The target is an anti-sigma factor antagonist from an unclassified Chloroflexota bacterium, or possibly one domain of that protein. The site is a largely helical surface where hydrophobic side chains lie beside charged ones, and the binder is a nanobody.

Target sequence: MEIKTSYHDQVAVVTIEGSIDALTSAEVSAHLAGQISQGYHQLILDLNQVEYMSSAGLRAIMDGLKASRQSGGDLRLAAPQPGVDKVLRMAGFPSIMKSFPSLAEAAASFKD

Starting nanobody: EVQLVESGGGLVQAGGSLRLSCVASGIIIRDSLMAWYRQPPGNERDWVATIYDEITSYADSVKGRFTVSRDNAKNTLYLQMNSLEPEDTATYYCWDVFNEIWGQGTLVTVSS

A model of the two together, with the target as the first chain:
């Protein structure tokens, strides 16, 4: 699993490549918390290259969402692949947090 | 044994109310993502509501009428259903998303 972060104004874009599962989700959680502690409260998790997400991955996302909102920001999702999108929808995520079909749309969502 | 057991279903007139309970044993639901689903007769399971910590979300069809809540001391998830309509007739399931466990369901029948 690879994590890369890029910055666009006040938004941190966290891009993940690989699987988010019980073996890797702690690294995702730590990375999101690190961005918040560095002052980036508006976060995008780019899921375009994530092929698999387990319940541990869902927990990492929810913990990141909670932390970002407690800091006055938000965590938004970009480009989940169909299988990952299905897992998110089954857990009710579309009503909990914002998700966008592309990174560009997710980034634009913070400009209001 | 690890299980979720729903109760509180029954026959109710349109406009009435019911409170469903989901008691967990063998697992702790305090830090889990919990959801309610329903399966109308002859149809697929539909998402109803989700709760994680203080975050709640609802399907559009039940917003303002249904409330999900949790009593951590009793290890129990609740669904308060008000202003019931015949279209709410279904078997209602609780789902512990992080622990990947479904309950066996409780039938709600709403007569006109």
């Amino acid at each position: 699993m690879e994590i890369k972060t890029s910055y666009h104004d006040q938004v941190a874009v966290v891009t993940i490549e690989g699987s988010i599962d019980a073996l890797t989700s702690a690294e995702v959680s730590a990375h999101l918390a690190g961005q918040i502690s560095q002052g980036y409260h508006q976060l995008i998790l780019d899921l375009n290259q994530v092929e698999y997400m387990s319940s541990a991955g869902l927990r990492a996302i929810m913990d990141g969402l909670k932390a970002s909102r407690q800091s006055g920001g938000d965590l938004r999702l970009a480009a989940p692949q169909p299988g990952v999108d299905k897992v998110l929808r089954m857990a009710g995520f579309p009503s909990i947090m914002k998700s966008f079909p592309s990174l560009a749309e997710a980034a634009a969502s913070f400009k209001d | 044994e690890v299980q979720l057991v729903e109760s509180g279903g029954g026959l109710v007139q349109a406009g009435g109310s019911l409170r469903l309970s989901c008691v967990a044993s063998g697992i702790i639901i305090r830090d889990s993502l919990m959801a309610w689903y329903r399966q109308p007769p002859g149809n697929e399971r539909d998402w109803v509501a989700t709760i994680y910590d203080e975050i709640t979300s609802y399907a559009d069809s039940v917003k303002g009428r249904f409330t999900v809540s949790r009593d951590n001391a009793k290890n129990t998830l609740y669904l308060q259903m008000n202003s019931l309509e015949p279209e709410d007739t279904a078997t209602y399931y609780c789902w512990d998303v992080f622990n990947e466990i479904w309950g066996q369901g409780t039938l709600v029948t709403v007569s006109s």

All structures and binding outcomes here are predictions, with no affinity measurements behind them. Residues are numbered sequentially along each chain, without an antibody numbering scheme. Each candidate carries substitutions in the nanobody and is compared with the template, the best design so far. The template changes only where stated.

What happens with S to E at position 32 and T to I at position 56? Binder S32, in CDR1, only grazes target R59, and binder T56, in CDR2, has no lasting contact. The modelled interface is essentially unchanged, and neither substitution is kept. E32 forms a salt bridge with target R59, I56 gains no partner, and binder S57 loses touch with target I96. An exposed charge pair may earn little because it competes with water.

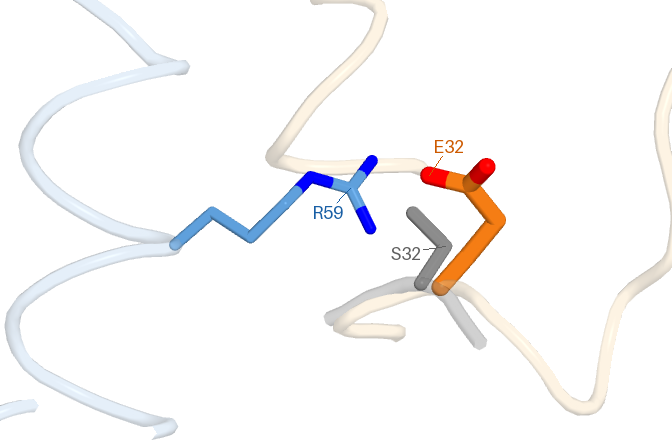
S to E at position 32 beside target R59, with the old side chain gray, the new one orange and the target's residues blue. In every panel, a dashed line is a polar contact in that particular model; only those that persist from model to model count as bonds in the text.

How do D to S at position 31 and S to N at position 57 fare? Binder D31 hydrogen-bonds through its backbone to target R59, while binder S57, in CDR2, rests against target S95 and I96. The modelled interface deteriorates sharply. No reliable binding arrangement emerges, so new contacts cannot be read. Serine retains the backbone groups, which makes crowding by asparagine, or the lost negative charge, a likelier cause.

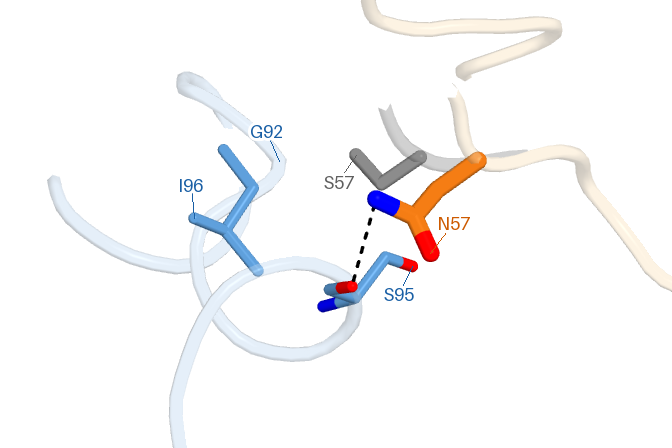
S to N at position 57, with target G92, S95 and I96.

What about L to P at position 33 with F to P at position 98? Binder L33 lies against target F93. Binder F98, in CDR3, meets target L58, R59 and M62, and its backbone hydrogen-bonds to target S55. The pair is predicted to be severely damaging, with no dependable placement. Proline restricts the backbone and lacks an amide hydrogen, so both loops may distort as well as lose hydrophobic surface.

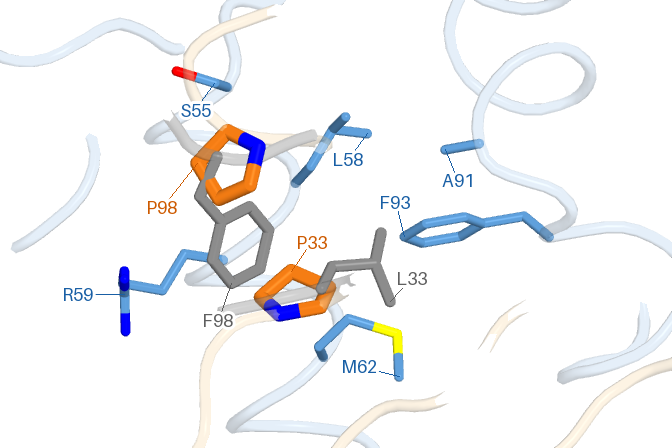
L to P at position 33 and F to P at position 98, overlaid on the earlier design's pose, with target S55, L58, R59, M62, A91 and F93.

What follows from T to F at position 50 and F to W at position 98? Binder T50 hydrogen-bonds to the backbone of target A91 and touches target I96, while binder F98 covers the patch around target L58. This candidate is expected to be a much weaker binder, and its position is uncertain. Phenylalanine cannot replace the threonine hydroxyl, and either larger ring might be too bulky.

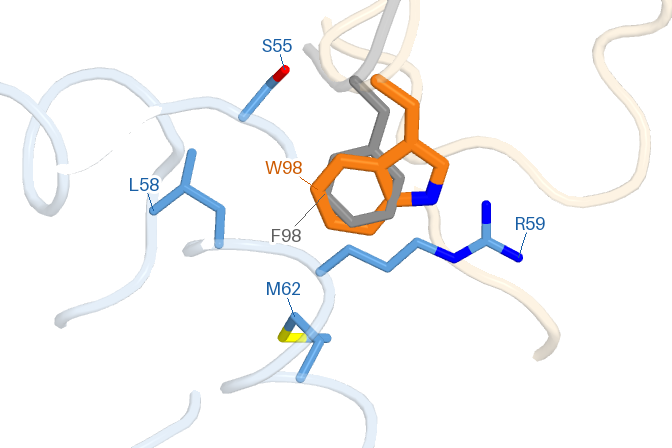
F to W at position 98, with target S55, L58, R59 and M62.

How does CDR3 respond to F to R at position 98 and E to S at position 100? Binder F98 supplies the ring against target L58, R59 and M62, and binder E100 touches and hydrogen-bonds to target S55. The modelled interaction gets far weaker, leaving no trustworthy complex. Arginine would bring positive charge near target R59, and serine may be too short to reach target S55.

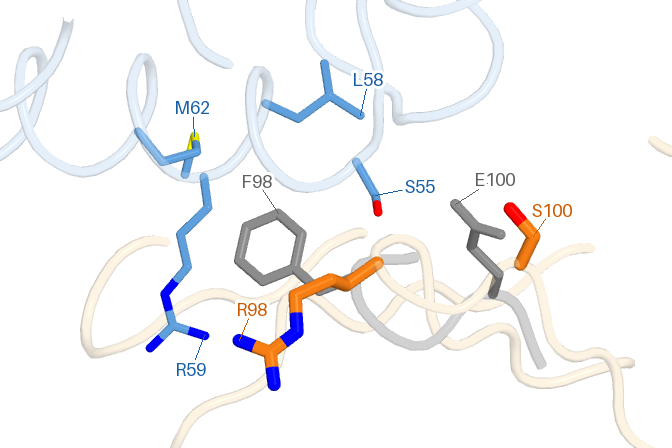
F to R at position 98 and E to S at position 100, with target S55, L58, R59 and M62.

What is the effect of I to R at position 55 and F to L at position 98? Binder I55 leans on target I96, and binder F98 on target L58, R59 and M62. The modelled interface deteriorates greatly, and the nanobody finds no settled position. Arginine may suit a hydrophobic neighbour poorly, and leucine may underfill the ring's space. Every replacement of binder F98 has had a partner substitution, so its importance remains an inference.

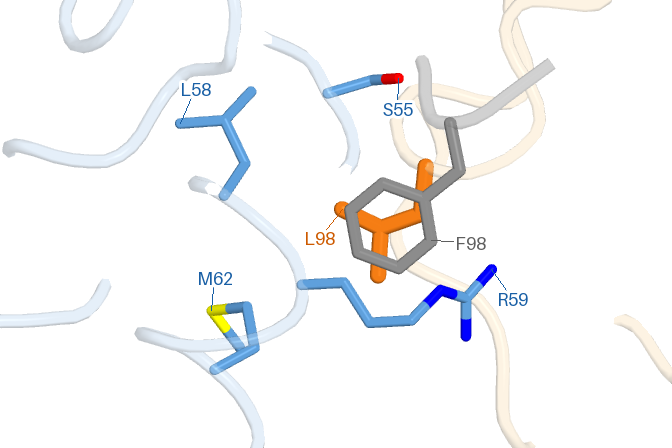
F to L at position 98, with target S55, L58, R59 and M62.

Where do D to E at position 31 and S to R at position 57 lead? Binder D31 offers its backbone to target R59, and binder S57 adjoins target S95 and I96. The combination is predicted to be highly damaging, with no credible docking. Since glutamate preserves the charge, suspicion falls mainly on the long arginine in serine's small space.

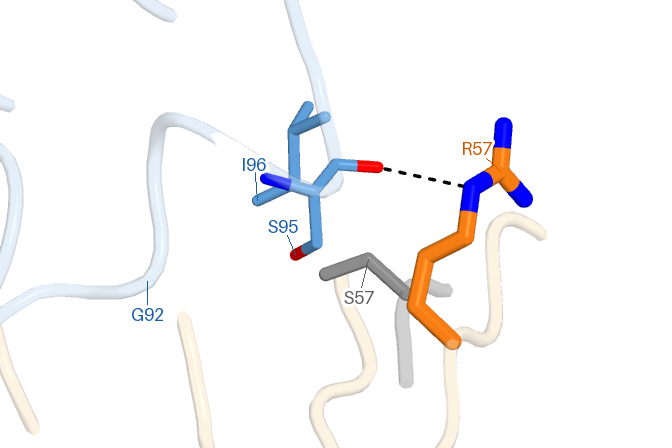
S to R at position 57, with target G92, S95 and I96.

What comes of Y to S at position 52 and S to Y at position 57? Binder Y52, in CDR2, lies against target M62 and hydrogen-bonds to target D63, while binder S57 meets target S95 and I96. A much weaker binder is expected, and its orientation is unresolved. Moving the ring along the loop may uncover target M62 while crowding the area around target S95.

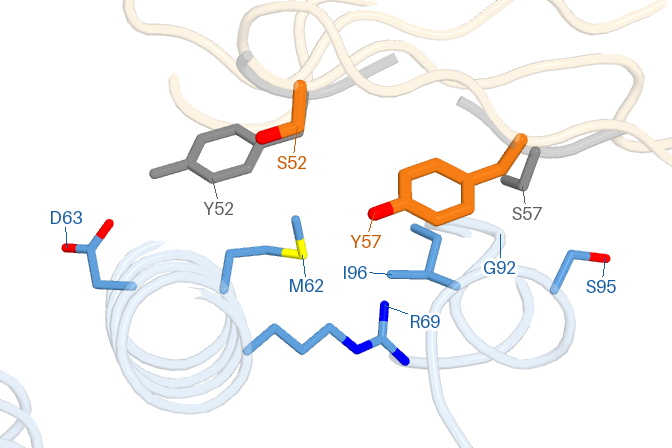
Y to S at position 52 and S to Y at position 57, with target M62, D63, R69, G92, S95 and I96.

How do L to F at position 33 and Y to L at position 52 compare with the template? Binder L33 contacts target F93, and binder Y52 contacts target M62 and D63. The modelled interaction becomes much weaker, without a reliable structure. Both new residues are hydrophobic, so shape may matter: a rigid ring might not fit at 33, and leucine offers no flat face at 52.

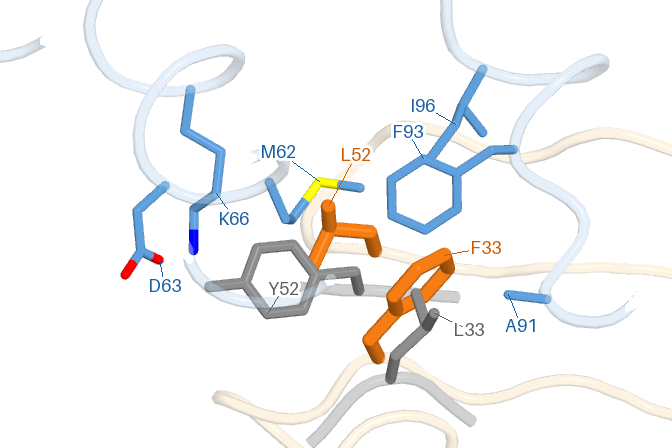
L to F at position 33 and Y to L at position 52, with target M62, D63, K66, A91, F93 and I96.

What if S to E at position 32 accompanies V to I at position 97? Binder S32 brushes target R59, and binder V97, in CDR3, only skims target S55, L58 and A91. The pair is predicted to be tolerated, with no clear gain, and is not kept. E32 again forms its salt bridge, and the longer I97 settles against target A91. Added contacts evidently need not improve a prediction.

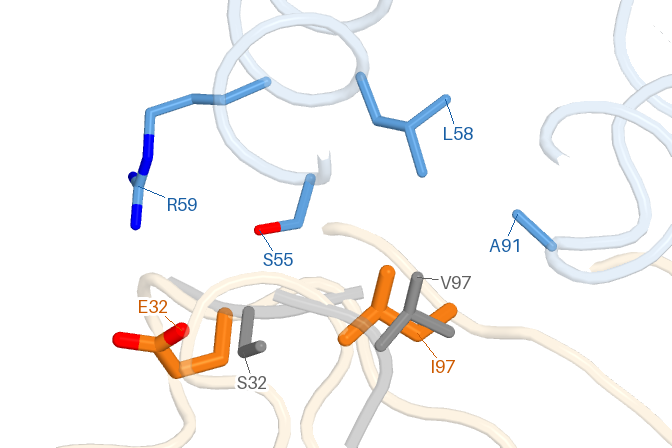
S to E at position 32 and V to I at position 97, with target S55, L58, R59 and A91.

What do Y to D at position 52 and W to F at position 95 do? Binder Y52 engages target M62 and D63, and binder W95 rests on target M90. The modelled interface deteriorates, and the placement is doubtful. Aspartate could repel target D63, while the smaller phenylalanine may cover less of target M90.

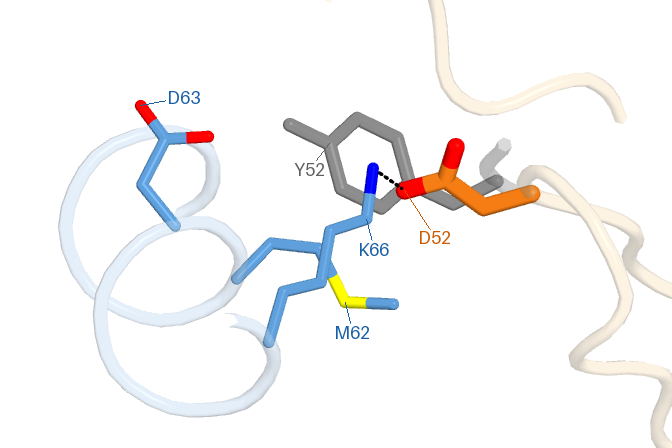
Y to D at position 52, with target M62, D63 and K66.

How does the interface take S to W at position 32 and S to Q at position 57? Binder S32 is at the fringe of target R59, and binder S57 sits beside target S95 and I96. The change is predicted to be very damaging, and no convincing complex forms. Both serines give way to larger residues, so crowding at either is plausible.

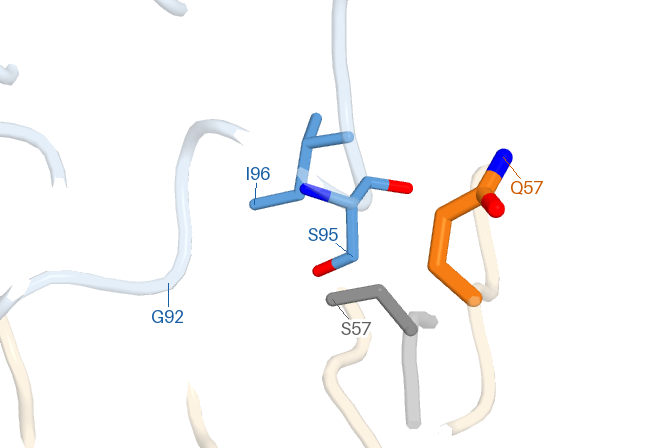
S to Q at position 57, with target G92, S95 and I96.

What results from Y to G at position 52 and S to D at position 57? Binder Y52 spans target M62 and D63, and binder S57 touches target S95 and I96. This candidate is expected to be a weaker binder, with an uncertain arrangement. Glycine may leave target M62 bare, and aspartate would bring a charge near hydrophobic target I96.

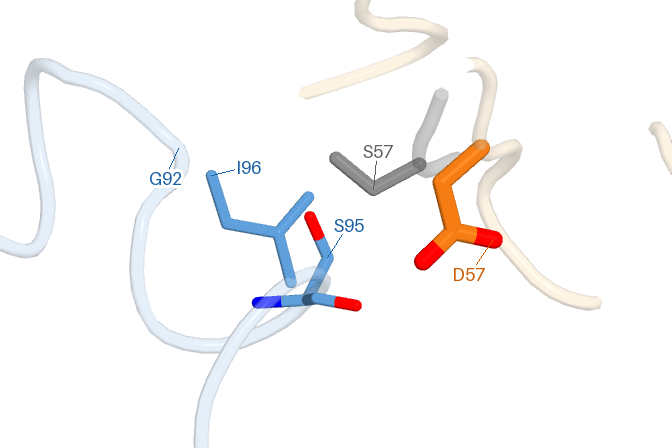
S to D at position 57, with target G92, S95 and I96.

And Y to S at position 52 with S to F at position 57? Binder Y52 again starts against target M62 and D63, and binder S57 against target S95 and I96. The modelled interaction gets weaker. S52 still touches target M62 but makes no bond to target D63, and F57 spreads over target G92, F93, S95 and I96. Meanwhile, binder T50 loses target I96 and binder F98 loses target L58. A ring can therefore fit at 57, but perhaps only by shifting other contacts.

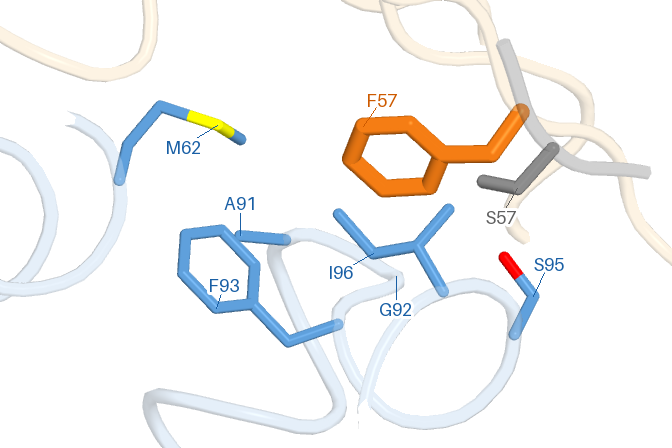
S to F at position 57, with target M62, A91, G92, F93, S95 and I96.

What happens when L to M at position 33 joins V to I at position 97? Binder L33 contacts target F93, and binder V97 lightly brushes target S55, L58 and A91. The modelled interface improves, and this candidate becomes the template. M33 reaches target M62 as well as F93, and I97 lies against target A91. Flexible methionine may fill the space between its two partners. Since I97 brought no gain alongside E32, M33 is the likelier contributor, though it is not tested alone.

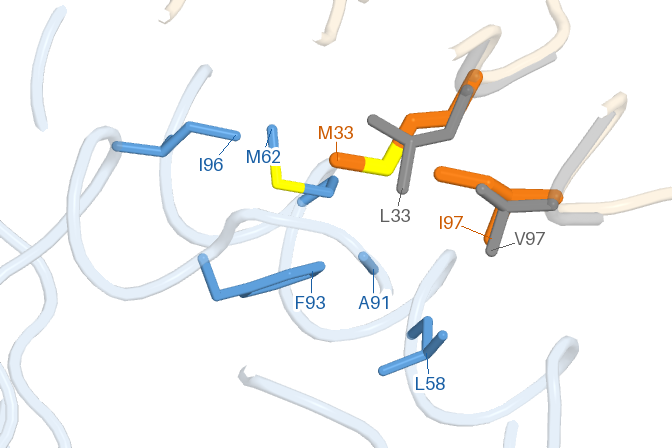
L to M at position 33 and V to I at position 97, with target L58, M62, A91, F93 and I96.

How does this template respond to Y to F at position 52 and S to G at position 57? Binder Y52 touches target M62 and hydrogen-bonds to target D63, while binder S57 meets target S95 and I96. The pair is predicted to be strongly advantageous, and both are carried into a new template. F52 gives up the hydrogen bond and lies against target M62 and K66, while G57 makes only faint contact. Binder I55 now reaches target L65, and the backbone of binder Y58 hydrogen-bonds to target S95. Removing the hydroxyl and the serine side chain may let CDR2 settle closer, although their contributions cannot be separated.

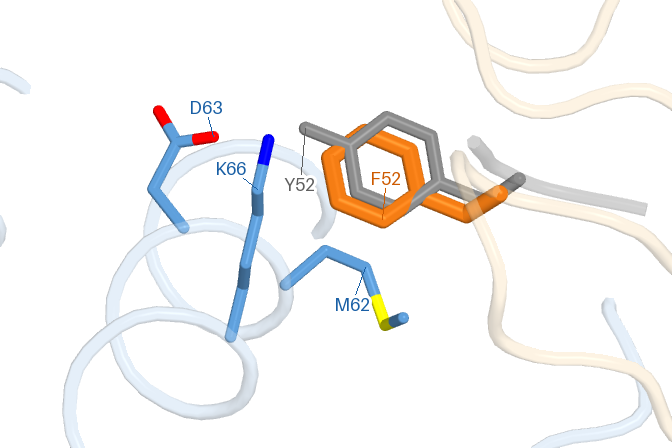
Y to F at position 52, with target M62, D63 and K66.

What about F to Y at position 52 and G to N at position 57? Binder F52 rests on target M62 and K66, and binder G57 skims target S95 and I96. The modelled interaction gets far weaker, so the template stays. Y52 touches target M62 and restores the bond to target D63, and N57 contacts target S95. However, binder D53 no longer nestles against target K66, binder I55 leaves target L65, and binder Y58 loses its backbone bond. The added atoms probably hold CDR2 away from its closer fit.

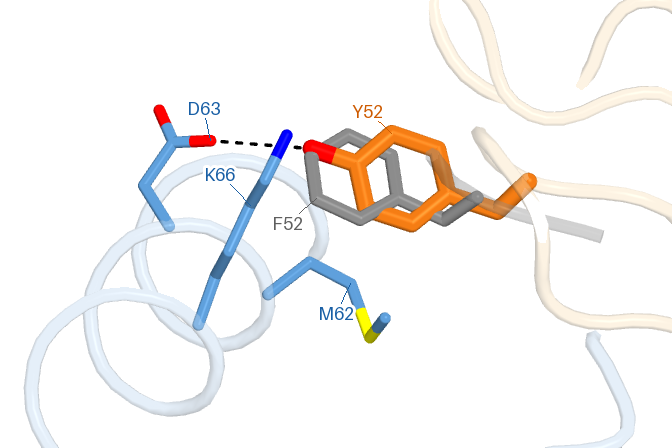
F to Y at position 52, with target M62, D63 and K66.

The best design overall carries M33, F52, G57 and I97. It is expected to be a much stronger binder than the starting nanobody, and its interface is predicted with confidence.

Final nanobody: EVQLVESGGGLVQAGGSLRLSCVASGIIIRDSMMAWYRQPPGNERDWVATIFDEITGYADSVKGRFTVSRDNAKNTLYLQMNSLEPEDTATYYCWDIFNEIWGQGTLVTVSS

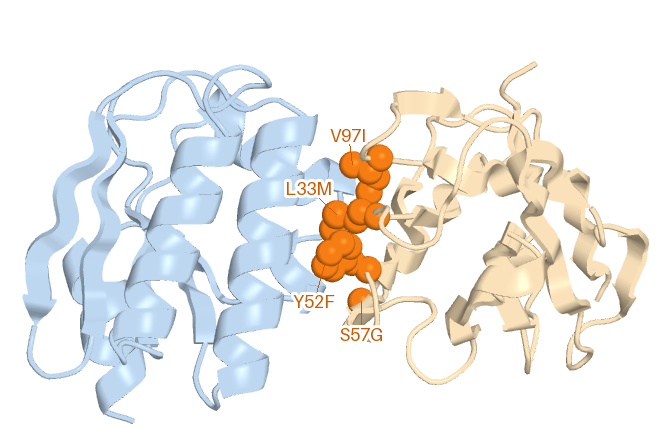
The whole final complex, with the target pale blue, the binder pale orange and the side chains that differ from the start as orange spheres.

The predictions favor close hydrophobic cover around target M62, supplied by flexible methionine at binder position 33 and phenylalanine at 52 and 98. Binder I55 extends that cover to target L65 and I96, binder I97 to target A91, and binder W95 to target M90, while framework W47 lies over target G92 and S95. Polar support comes from binder D53 pairing with target K66, binder E100 bonding to target S55, and binder Y37 and T50 bonding to the target backbone at M90 and A91. The backbones of binder D31 and Y58 add bonds to target R59 and S95.

At binder position 57 the predictions favor glycine, in combination with F52. They argue against anything larger than serine there, against losing the ring at 52, and against replacing F98, although all of this evidence comes from paired substitutions. A salt bridge to target R59 brings no clear predicted benefit, and a hydrogen bond to target D63 appears dispensable when CDR2 fits closely.